# Fitting a minibinder to beta-phosphoglucomutase

A loop phenylalanine stands out at this site on bacterial beta-phosphoglucomutase, forming a nonpolar patch with an isoleucine, a valine and a leucine.

Target sequence: MDLKGVIFDLDGVITKTADVHFTAWQRIFIEFLQSKNAPASFTYEDDYVPYVDGKPRYKGVESFLESRGYKLPYGEITDEAGKETICGIGNRKNDVFREVIQQEGVNFYEGTINFINDLKAQNIQMGVASSSKNCQFILETVGLAKEFETIVDGVVSHEMGLKGKPEPDIFTTAAKNMGLEPANCVVVEDAISGVQAGRKGNFGLVLGVTRTGDKTALKNNGADIVVEDISEISLKEVQEWFKNK

Starting binder sequence: RKTPLEIIREALRAGGDLRAELERAALATGDYSSVEVTSLFLLSSRDGRTVTEVYRLKVVRNDGSLPRPEVFQFRVRVDEDDPDKNTAEIFLR

Modelled complex:
């Protein structure tokens, strides 16, 4: 088979923003719990991964709050940030995320950018699939949006009624928008729910990029190859993968 | 008073090492006690004629008016054949 397309996640793959998302979630949920005089804790392993990671914004709010026994009105997507509705809290998260970006800037994985340059040189199609509603905005702001044939982000996913990770919908939609079969495409992901989505979608290669160094977690959850940085694998090696399938 | 974008454009027109020229131009204003320029990435155009270079500029004012550094991210589009076509744009501040 021939490699025909590559679909990247944004956070933790192109941009060093996975931790920015976690920081924003942690801040808003600690603020909420403190306002209720409740034990104010929000950790990556116990709270973020099981209840928030990979979900559309407002479903992440609802899921975490329910895990702590809170049930709020859903509200409206136009609710002011911080209003005690699912939407108001989610809009507060967006404000905090953007504040952190303004204060610290956006950082990038150089290995991923170099791989994108290699794909461009060989006219291989590229897309982005992300749960984040900020993905289109970030890519446009930094000048990367035009490199991608399709961007399936949190806004597009909501409009189309797509299921979130670990369901394959955002990746299979990206492949379809590119006119490609999943079997001819790579999914590049750093998260367990993302490699699961790539595997469920029957992609030709699910390339895991571990940001923690734990290759086993990604491998056991659907990644075909796991690297610690994309610079560890060349475009030629990826093309050979497809030739040997 | 020069804006960050004016400082970046001055450094770009001076030629040579953009990081060194940007540090020089920013310090020459008298407004900053430190200036740090970090290269974030480079992106080649499909035709190979231009390169987009993305940087972070981090400055500390010398008057103590701000409790933390100011951070700007900017891109320079470099024309391989004609430096007069080079452009600069701040996209985060």
């Amino acid at each position: 088979m021939d490699l025909k397309g590559v679909i990247f996640d944004l956070d933790g793959v192109i941009t060093k923003t996975a931790d920015v998302h976690f920081t924003a979630w942690q801040r808003i949920f600690i603020e909420f719990l403190q306002s209720k005089n409740a034990p104010a804790s929000f950790t990556y392993e116990d709270d973020y991964v099981p209840y928030v990671d990979g979900k559309p914004r407002y479903k992440g709010v609802e899921s975490f709050l329910e895990s702590r026994g809170y049930k709020l009105p859903y509200g409206e997507i136009t609710d002011e940030a911080g209003k005690e509705t699912i939407c108001g809290i989610g809009n507060r998260k967006n404000d905090v995320f953007r504040e952190v970006i303004q204060q610290e800037g956006v950082n990038f994985y150089e290995g991923t950018i170099n791989f994108i340059n290699d794909l461009k040189a060989q006219n291989i199609q590229m897309g982005v699939a992300s749960s984040s509603k900020n993905c289109q905005f970030i890519l446009e702001t930094v000048g990367l949006a035009k490199e991608f044939e399709t961007i399936v982000d949190g806004v597009v996913s909501h409009e189309m009624g797509l299921k979130g990770k670990p369901e394959p919908d955002i990746f299979t939609t990206a492949a379809k928008n590119m006119g490609l079969e999943p079997a001819n495409c790579v999914v590049v992901e750093d998260a367990i729910s993302g490699v699961q989505a790539g595997r469920k979608g029957n992609f030709g290669l699910v390339l895991g990029v571990t940001r923690t160094g734990d290759k086993t977690a990604l491998k056991n959850n659907g990644a075909d190859i796991v690297v610690e940085d994309i610079s560890e694998i060349s475009l030629k090696e990826v093309q050979e993968w497809f030739k040997n399938k | 008073r020069k804006t960050p974008l004016e400082i970046i454009r001055e450094a770009l027109r001076a030629g040579g090492d953009l990081r060194a020229e940007l540090e020089r131009a920013a310090l020459a204003t008298g407004d900053y006690s430190s200036v740090e320029v970090t290269s974030l990435f480079l992106l080649s155009s499909r035709d190979g004629r231009t390169v987009t270079e993305v940087y972070r500029l981090k400055v500390v004012r010398n008057d103590g008016s701000l409790p933390r550094p100011e951070v700007f991210q900017f891109r320079v589009r470099v024309d391989e054949d004609d430096p007069d076509k080079n452009t600069a744009e701040i996209f985060l501040r």

All structures here are computed, so every effect on binding is a prediction rather than a measurement.

The binder has 93 residues, so any residue numbered above 100 is the target's. Its first strand runs past target Phe108, Ile113 and Leu144 toward Asn117 and Lys120. Each candidate is built from and compared with the reference, the best design so far.

## Isoleucine in place of Phe41

Q: Is it true that isoleucine here would leave binding unaffected?

A: No, predicted binding drops sharply. Phe41 rests against target Phe108, Ile113 and Leu144, whereas the candidate finds no reliable placement. A smaller, branched side chain probably cannot cover the patch as the ring does. Phe41 stays.

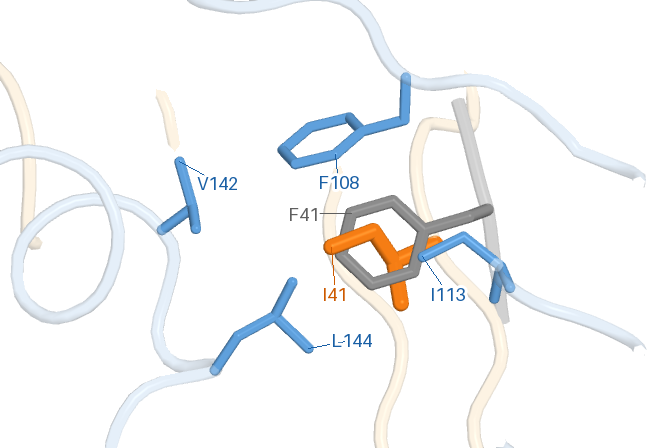
Isoleucine (orange) in place of Phe41 (gray), with target Phe108, Ile113, Val142 and Leu144 (blue). Here and below, any dashes link polar atoms that lie close in one sampled model; only those that persist from model to model count as bonds in the text.

## Leucine in place of Arg68

Q: Would leucine in this loop be a step backward?

A: Yes, modelled binding worsens. Arg68 only grazes target Gln103, and leucine makes no lasting contact. Elsewhere, Gln73 and Leu92 stop packing against target Val106, and Arg75 loses its hydrogen bond to Thr141, suggesting an indirect effect. Arg68 stays.

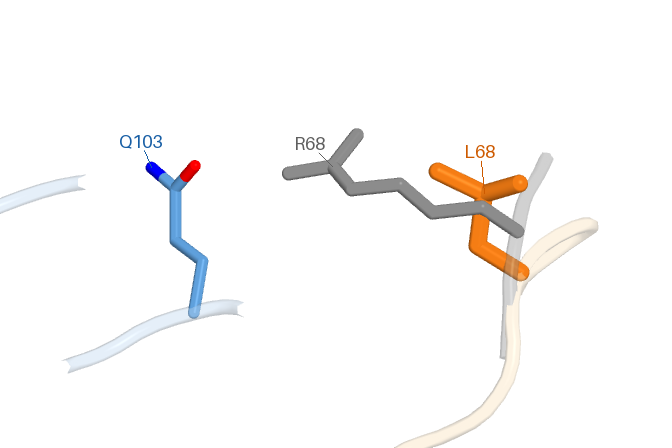
Leucine in place of Arg68, near target Gln103.

## Aspartate in place of Phe41, glycine in place of Leu43

Q: Does this pair favour binding or disfavour it?

A: It strongly disfavours predicted binding. Phe41 covers the nonpolar patch and Leu43 meets target Leu144 and Glu147; without them, no convincing complex emerges. Lost nonpolar surface is a likely cause, though the two effects cannot be separated. Neither substitution is kept.

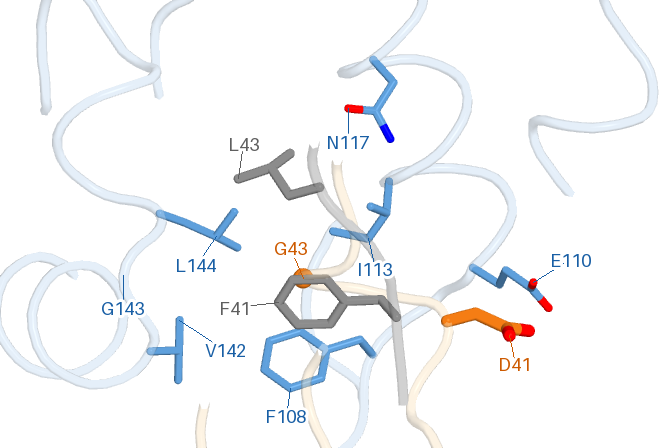
Aspartate in place of Phe41 and glycine in place of Leu43, overlaid on the reference pose beside target Phe108, Ile113 and Leu144.

## Asparagine in place of Leu43

Q: Does asparagine here leave binding intact?

A: No, it severely impairs computed binding. Leucine's fit against target Leu144 and Glu147 gives way to an uncertain placement of the whole binder. Asparagine is similar in size but polar, so hydrophobic character seems to matter. Leu43 stays.

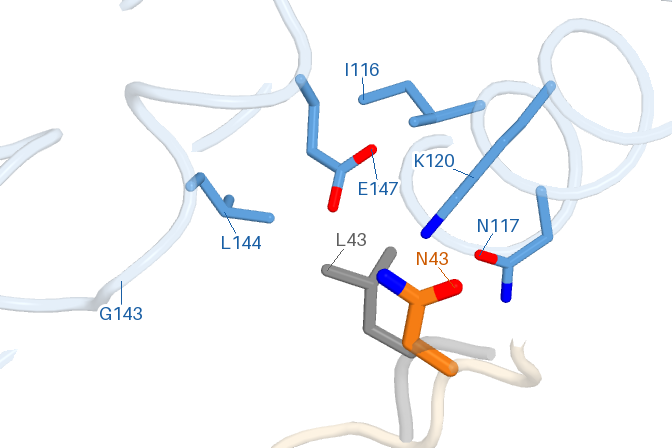
Asparagine in place of Leu43, with target Lys120, Leu144 and Glu147.

## Serine in place of Leu40, aspartate in place of Leu42, asparagine in place of Arg75

Q: What is the verdict on this trio: tighter, looser or the same?

A: Far looser, by prediction. In the reference, Leu40 touches target Phe108, the Leu42 backbone bonds to Asn117, and Arg75 bonds to the backbone of Thr141 and Val142. The candidate has no dependable pose, and no single substitution can be blamed. All are dropped.

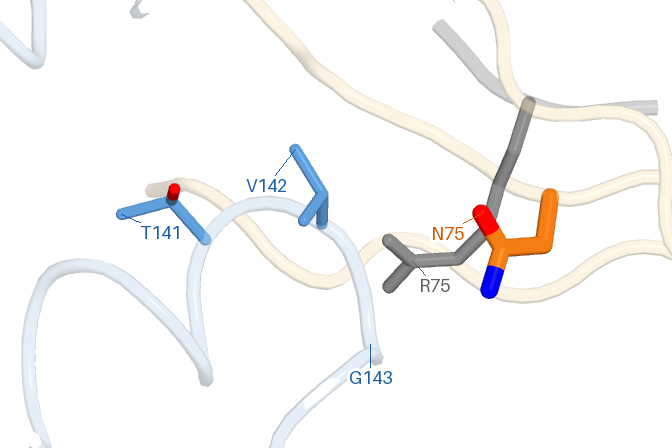
Asparagine in place of Arg75, with target Thr141, Val142 and Gly143.

## Tyrosine in place of Arg75

Q: Does tyrosine here reduce the binder's affinity?

A: Yes, expected affinity falls. Arginine donates hydrogen bonds to the target backbone at Thr141 and Val142, which the stiffer tyrosine apparently cannot reach. It makes no steady contact, and Leu92 also leaves target Val106. Arg75 stays.

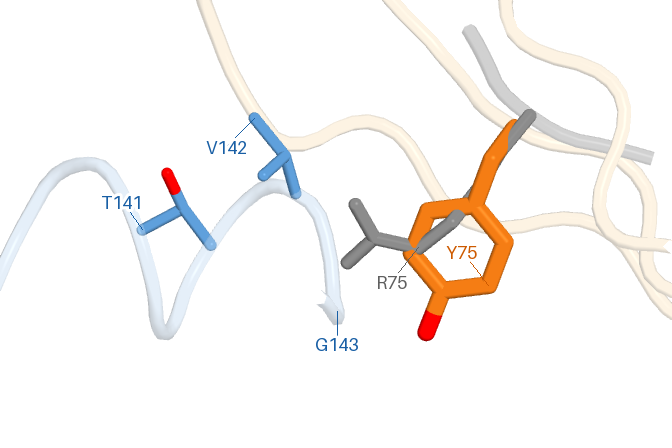
Tyrosine in place of Arg75, with target Thr141, Val142 and Gly143.

## Tyrosine in place of Ser44

Q: Is it true that this larger side chain would leave binding unaffected?

A: No, predicted binding rises. The backbone hydrogen bonds to target Asn117 and Lys120 persist, and the ring now lies against Asn117, plausibly adding contact surface at little cost. This candidate becomes the reference.

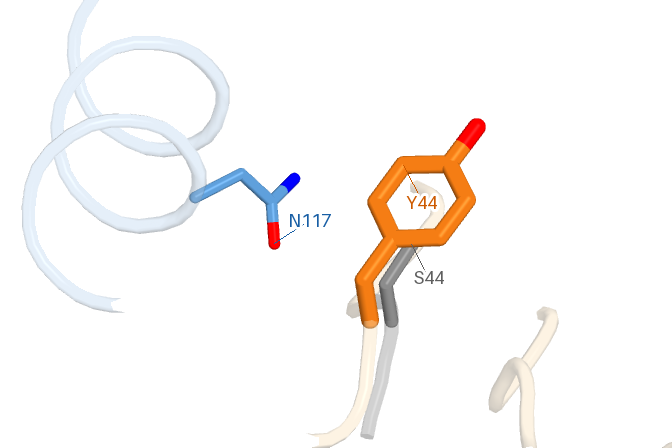
Tyrosine in place of Ser44, beside target Asn117.

## Serine in place of Tyr44, phenylalanine in place of Leu92

Q: Would this pair set the binder back?

A: Yes, modelled binding worsens. Serine keeps the backbone bonds but gives up the packing against target Asn117. Position 92 moves from target Gln102 and Gly105 to Ile101, Val106 and Thr141, apparently without making up for the lost tyrosine. The reference stands.

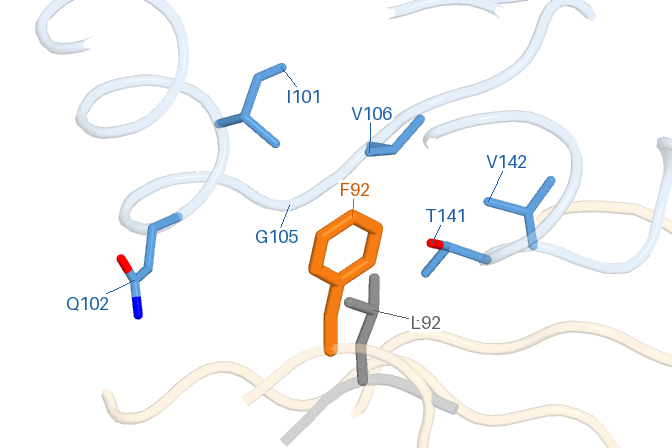
Phenylalanine in place of Leu92, with target Ile101, Val106 and Thr141.

## Tyrosine in place of Phe41, proline in place of Leu42

Q: Do these neighbouring substitutions favour binding or disfavour it?

A: They heavily disfavour it in the model. Tyr41 still meets target Phe108 and Ile113, but trades Leu144 for a hydrogen bond to the Val142 backbone. Pro42 retains the backbone bond to Asn117, and Arg68 gains a bond to Gln103. Burying a hydroxyl or straining the strand with proline could outweigh those gains. Neither is kept.

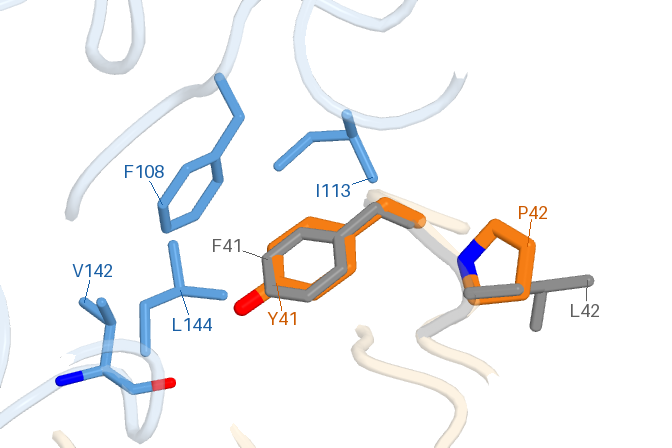
Tyrosine in place of Phe41 and proline in place of Leu42, with target Phe108, Ile113, Val142 and Leu144.

## Threonine in place of Tyr44, methionine in place of Leu92

Q: Does this pair leave binding intact?

A: No, it impairs predicted binding. Threonine, like serine, preserves the backbone bonds without packing against target Asn117. Met92 keeps target Gly105 and exchanges Gln102 for Thr141. The missing ring is again a suspect, though methionine may contribute. The reference stands.

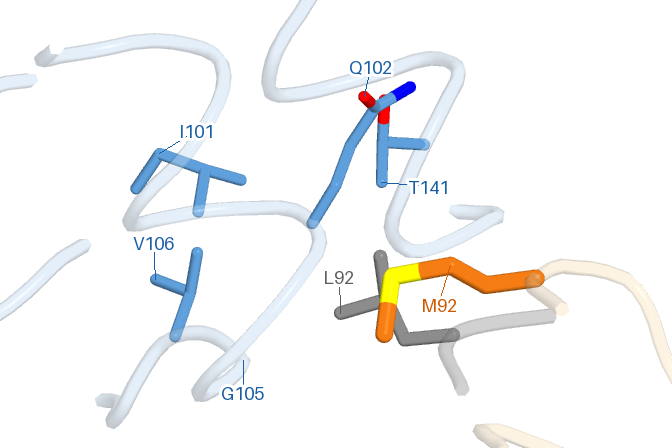
Methionine in place of Leu92, with target Gln102, Gly105 and Thr141.

## Threonine in place of Leu43, lysine in place of Phe91, tryptophan in place of Leu92

Q: Tighter, looser or the same with these three?

A: Much looser, as computed. Leu43 normally meets target Leu144 and Glu147, Phe91 covers Thr141 and Val142, and Leu92 touches Gln102 and Gly105. The candidate cannot be placed with confidence. That fits a need for nonpolar bulk at position 43, but any of the three could contribute. None is kept.

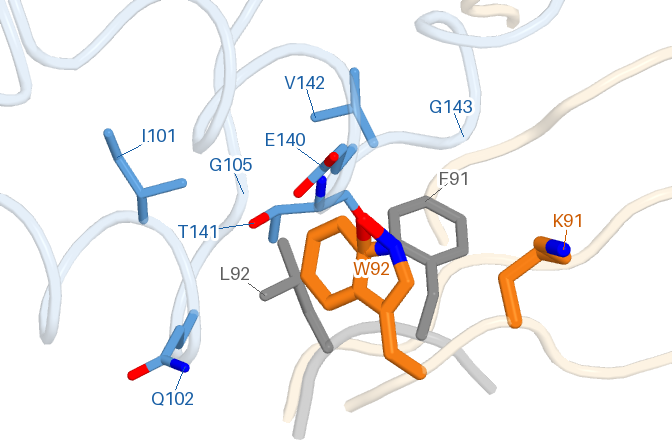
Lysine in place of Phe91 and tryptophan in place of Leu92, with target Gln102, Gly105, Thr141 and Val142.

## Glutamate in place of Leu42, asparagine in place of Gln73

Q: Does this pair reduce affinity?

A: No, it raises predicted affinity. Glu42 keeps the backbone bond to target Asn117. Gln73 touches target Gly105 and bonds to the Val106 backbone, whereas the shorter Asn73 bonds to the Thr141 backbone and nestles against Thr141 and Val142.

The binder also shifts: Phe41 reaches target Val142, Arg56 bonds to the Val106 backbone, and Lys58 forms a salt bridge with Glu104, while Leu40 leaves Phe108 and Leu92 leaves Gly105. This new seating may explain the gain, which cannot be assigned to either substitution alone. Both enter the reference.

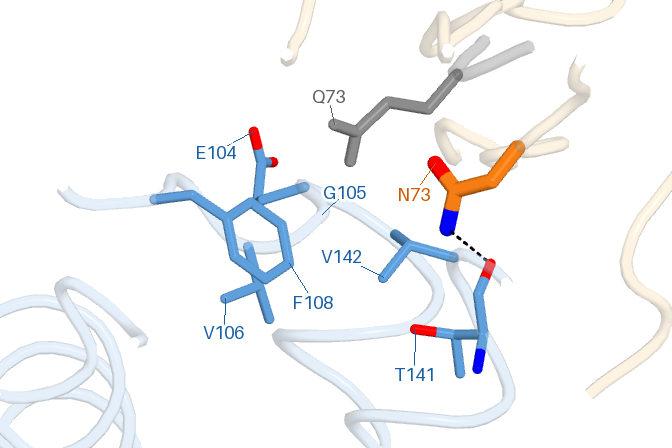
Asparagine in place of Gln73, with target Gly105, Val106, Thr141 and Val142.

## Serine in place of Phe41, valine in place of Ser45, glutamate in place of Arg93

Q: Is it true that these three would leave binding unaffected?

A: No, modelled binding drops steeply, and no trustworthy pose remains. Ser45 has no stable contact and Arg93 only brushes target Gln102 and Phe137. Removing Phe41 from the nonpolar patch is therefore the likeliest cause, though it is not isolated here. All are discarded.

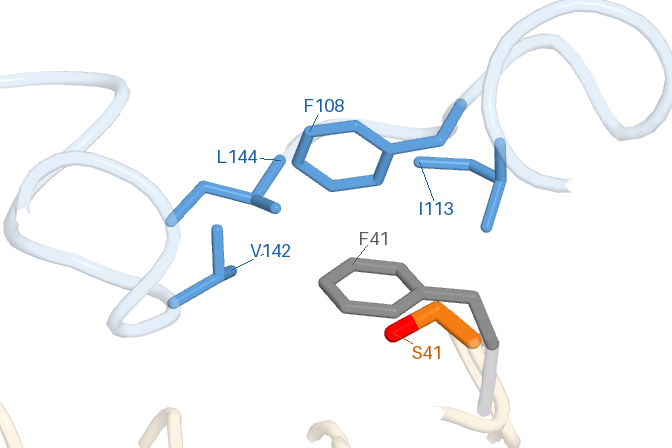
Serine in place of Phe41, overlaid on the reference pose beside target Phe108, Ile113, Val142 and Leu144.

## Methionine in place of Leu18, alanine in place of Leu66, leucine in place of Ile90

Q: Would this trio be a step backward?

A: No, it is a predicted step forward. The positions lie in the binder's second helix, a loop and the fourth strand, respectively, and none steadily touches the target before or after. Their contacts do not explain the gain. All three enter the reference.

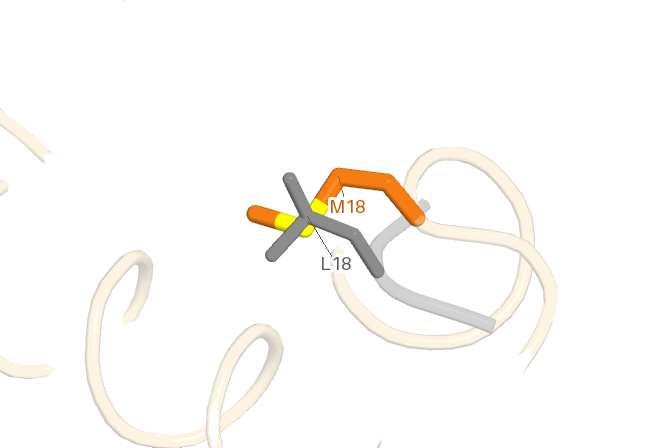
Methionine in place of Leu18, with no target residue close enough to draw.

## Tyrosine in place of Asn73

Q: Does tyrosine on this third strand favour binding or disfavour it?

A: It greatly disfavours computed binding. Tyrosine lies against target Thr141 and Val142, but the hydrogen bond moves from the backbone of Thr141 to that of Val106. Binder Val71 also loses its backbone pairing with target Gln102, suggesting that the ring displaces the strand. Asn73 stays.

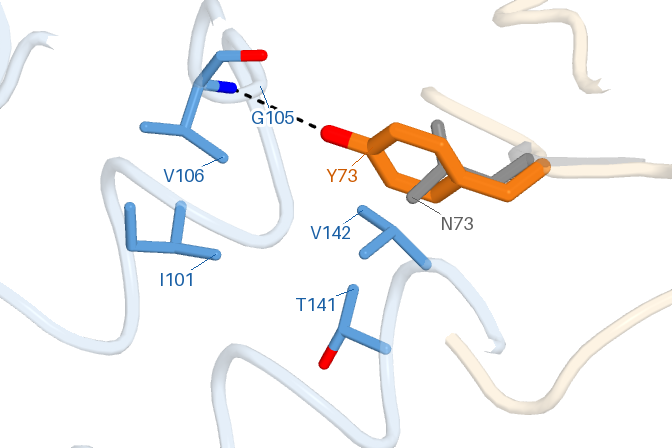
Tyrosine in place of Asn73, with target Val106, Thr141 and Val142.

## Alanine in place of Arg13, serine in place of Val54

Q: Do these substitutions reduce affinity?

A: Yes, expected affinity declines. Position 13, in the first helix, has no steady target contact either way. On the second strand, Val54 presses against target Val142, which serine scarcely reaches. Val71 also loses its bond to target Gln102 and its contact with Gly105. Poorer packing is plausible, though an effect of Ala13 cannot be excluded. Neither is kept.

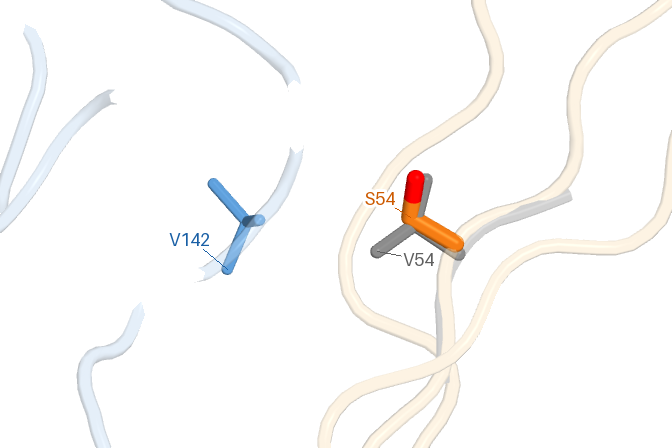
Serine in place of Val54, beside target Val142.

## What this target wants

The best design carries Met18, Glu42, Tyr44, Ala66, Asn73 and Leu90. It is predicted to bind far better than the start, with a confidently modelled interface.

Final sequence: RKTPLEIIREALRAGGDMRAELERAALATGDYSSVEVTSLFELYSRDGRTVTEVYRLKVVRNDGSAPRPEVFNFRVRVDEDDPDKNTAELFLR

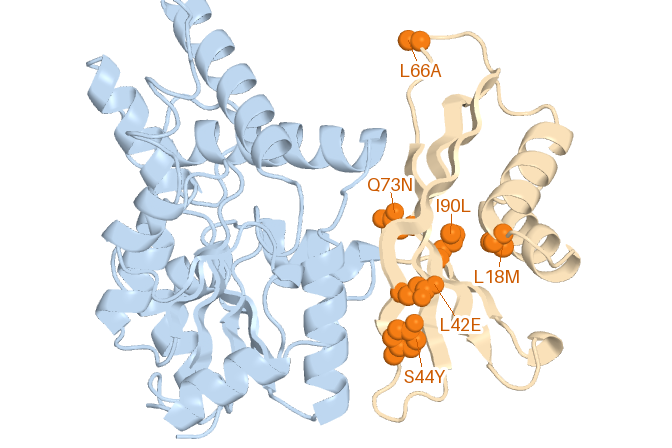
The final complex, with the target pale blue, the binder pale orange and substituted side chains as orange spheres.

Above all, the predictions favour a hydrophobic first strand: phenylalanine at 41 against target Phe108, Ile113, Val142 and Leu144, and leucine at 43 against Leu144 and Glu147. Leu40 also touches Phe108 again in the final model. Positions 42 and 44 hydrogen-bond through their backbones, and tyrosine at 44 adds packing against target Asn117.

Around target Val142, the models favour nonpolar Val54 and Phe91 with a compact, polar Asn73. Binder Arg56, Lys58 and Val71 hold the target stretch from Gln102 to Asn107. Arginine beats the alternatives tried at 68 and 75, although Arg75 ends without its early hydrogen bonds and, like Arg77, near the similarly charged target Lys146.

The predictions argue against smaller or more polar residues at 41 and 43, and against tyrosine at 73 or 75. Proline at 42 and serine at 54 are also suspect, though each appears only alongside another substitution.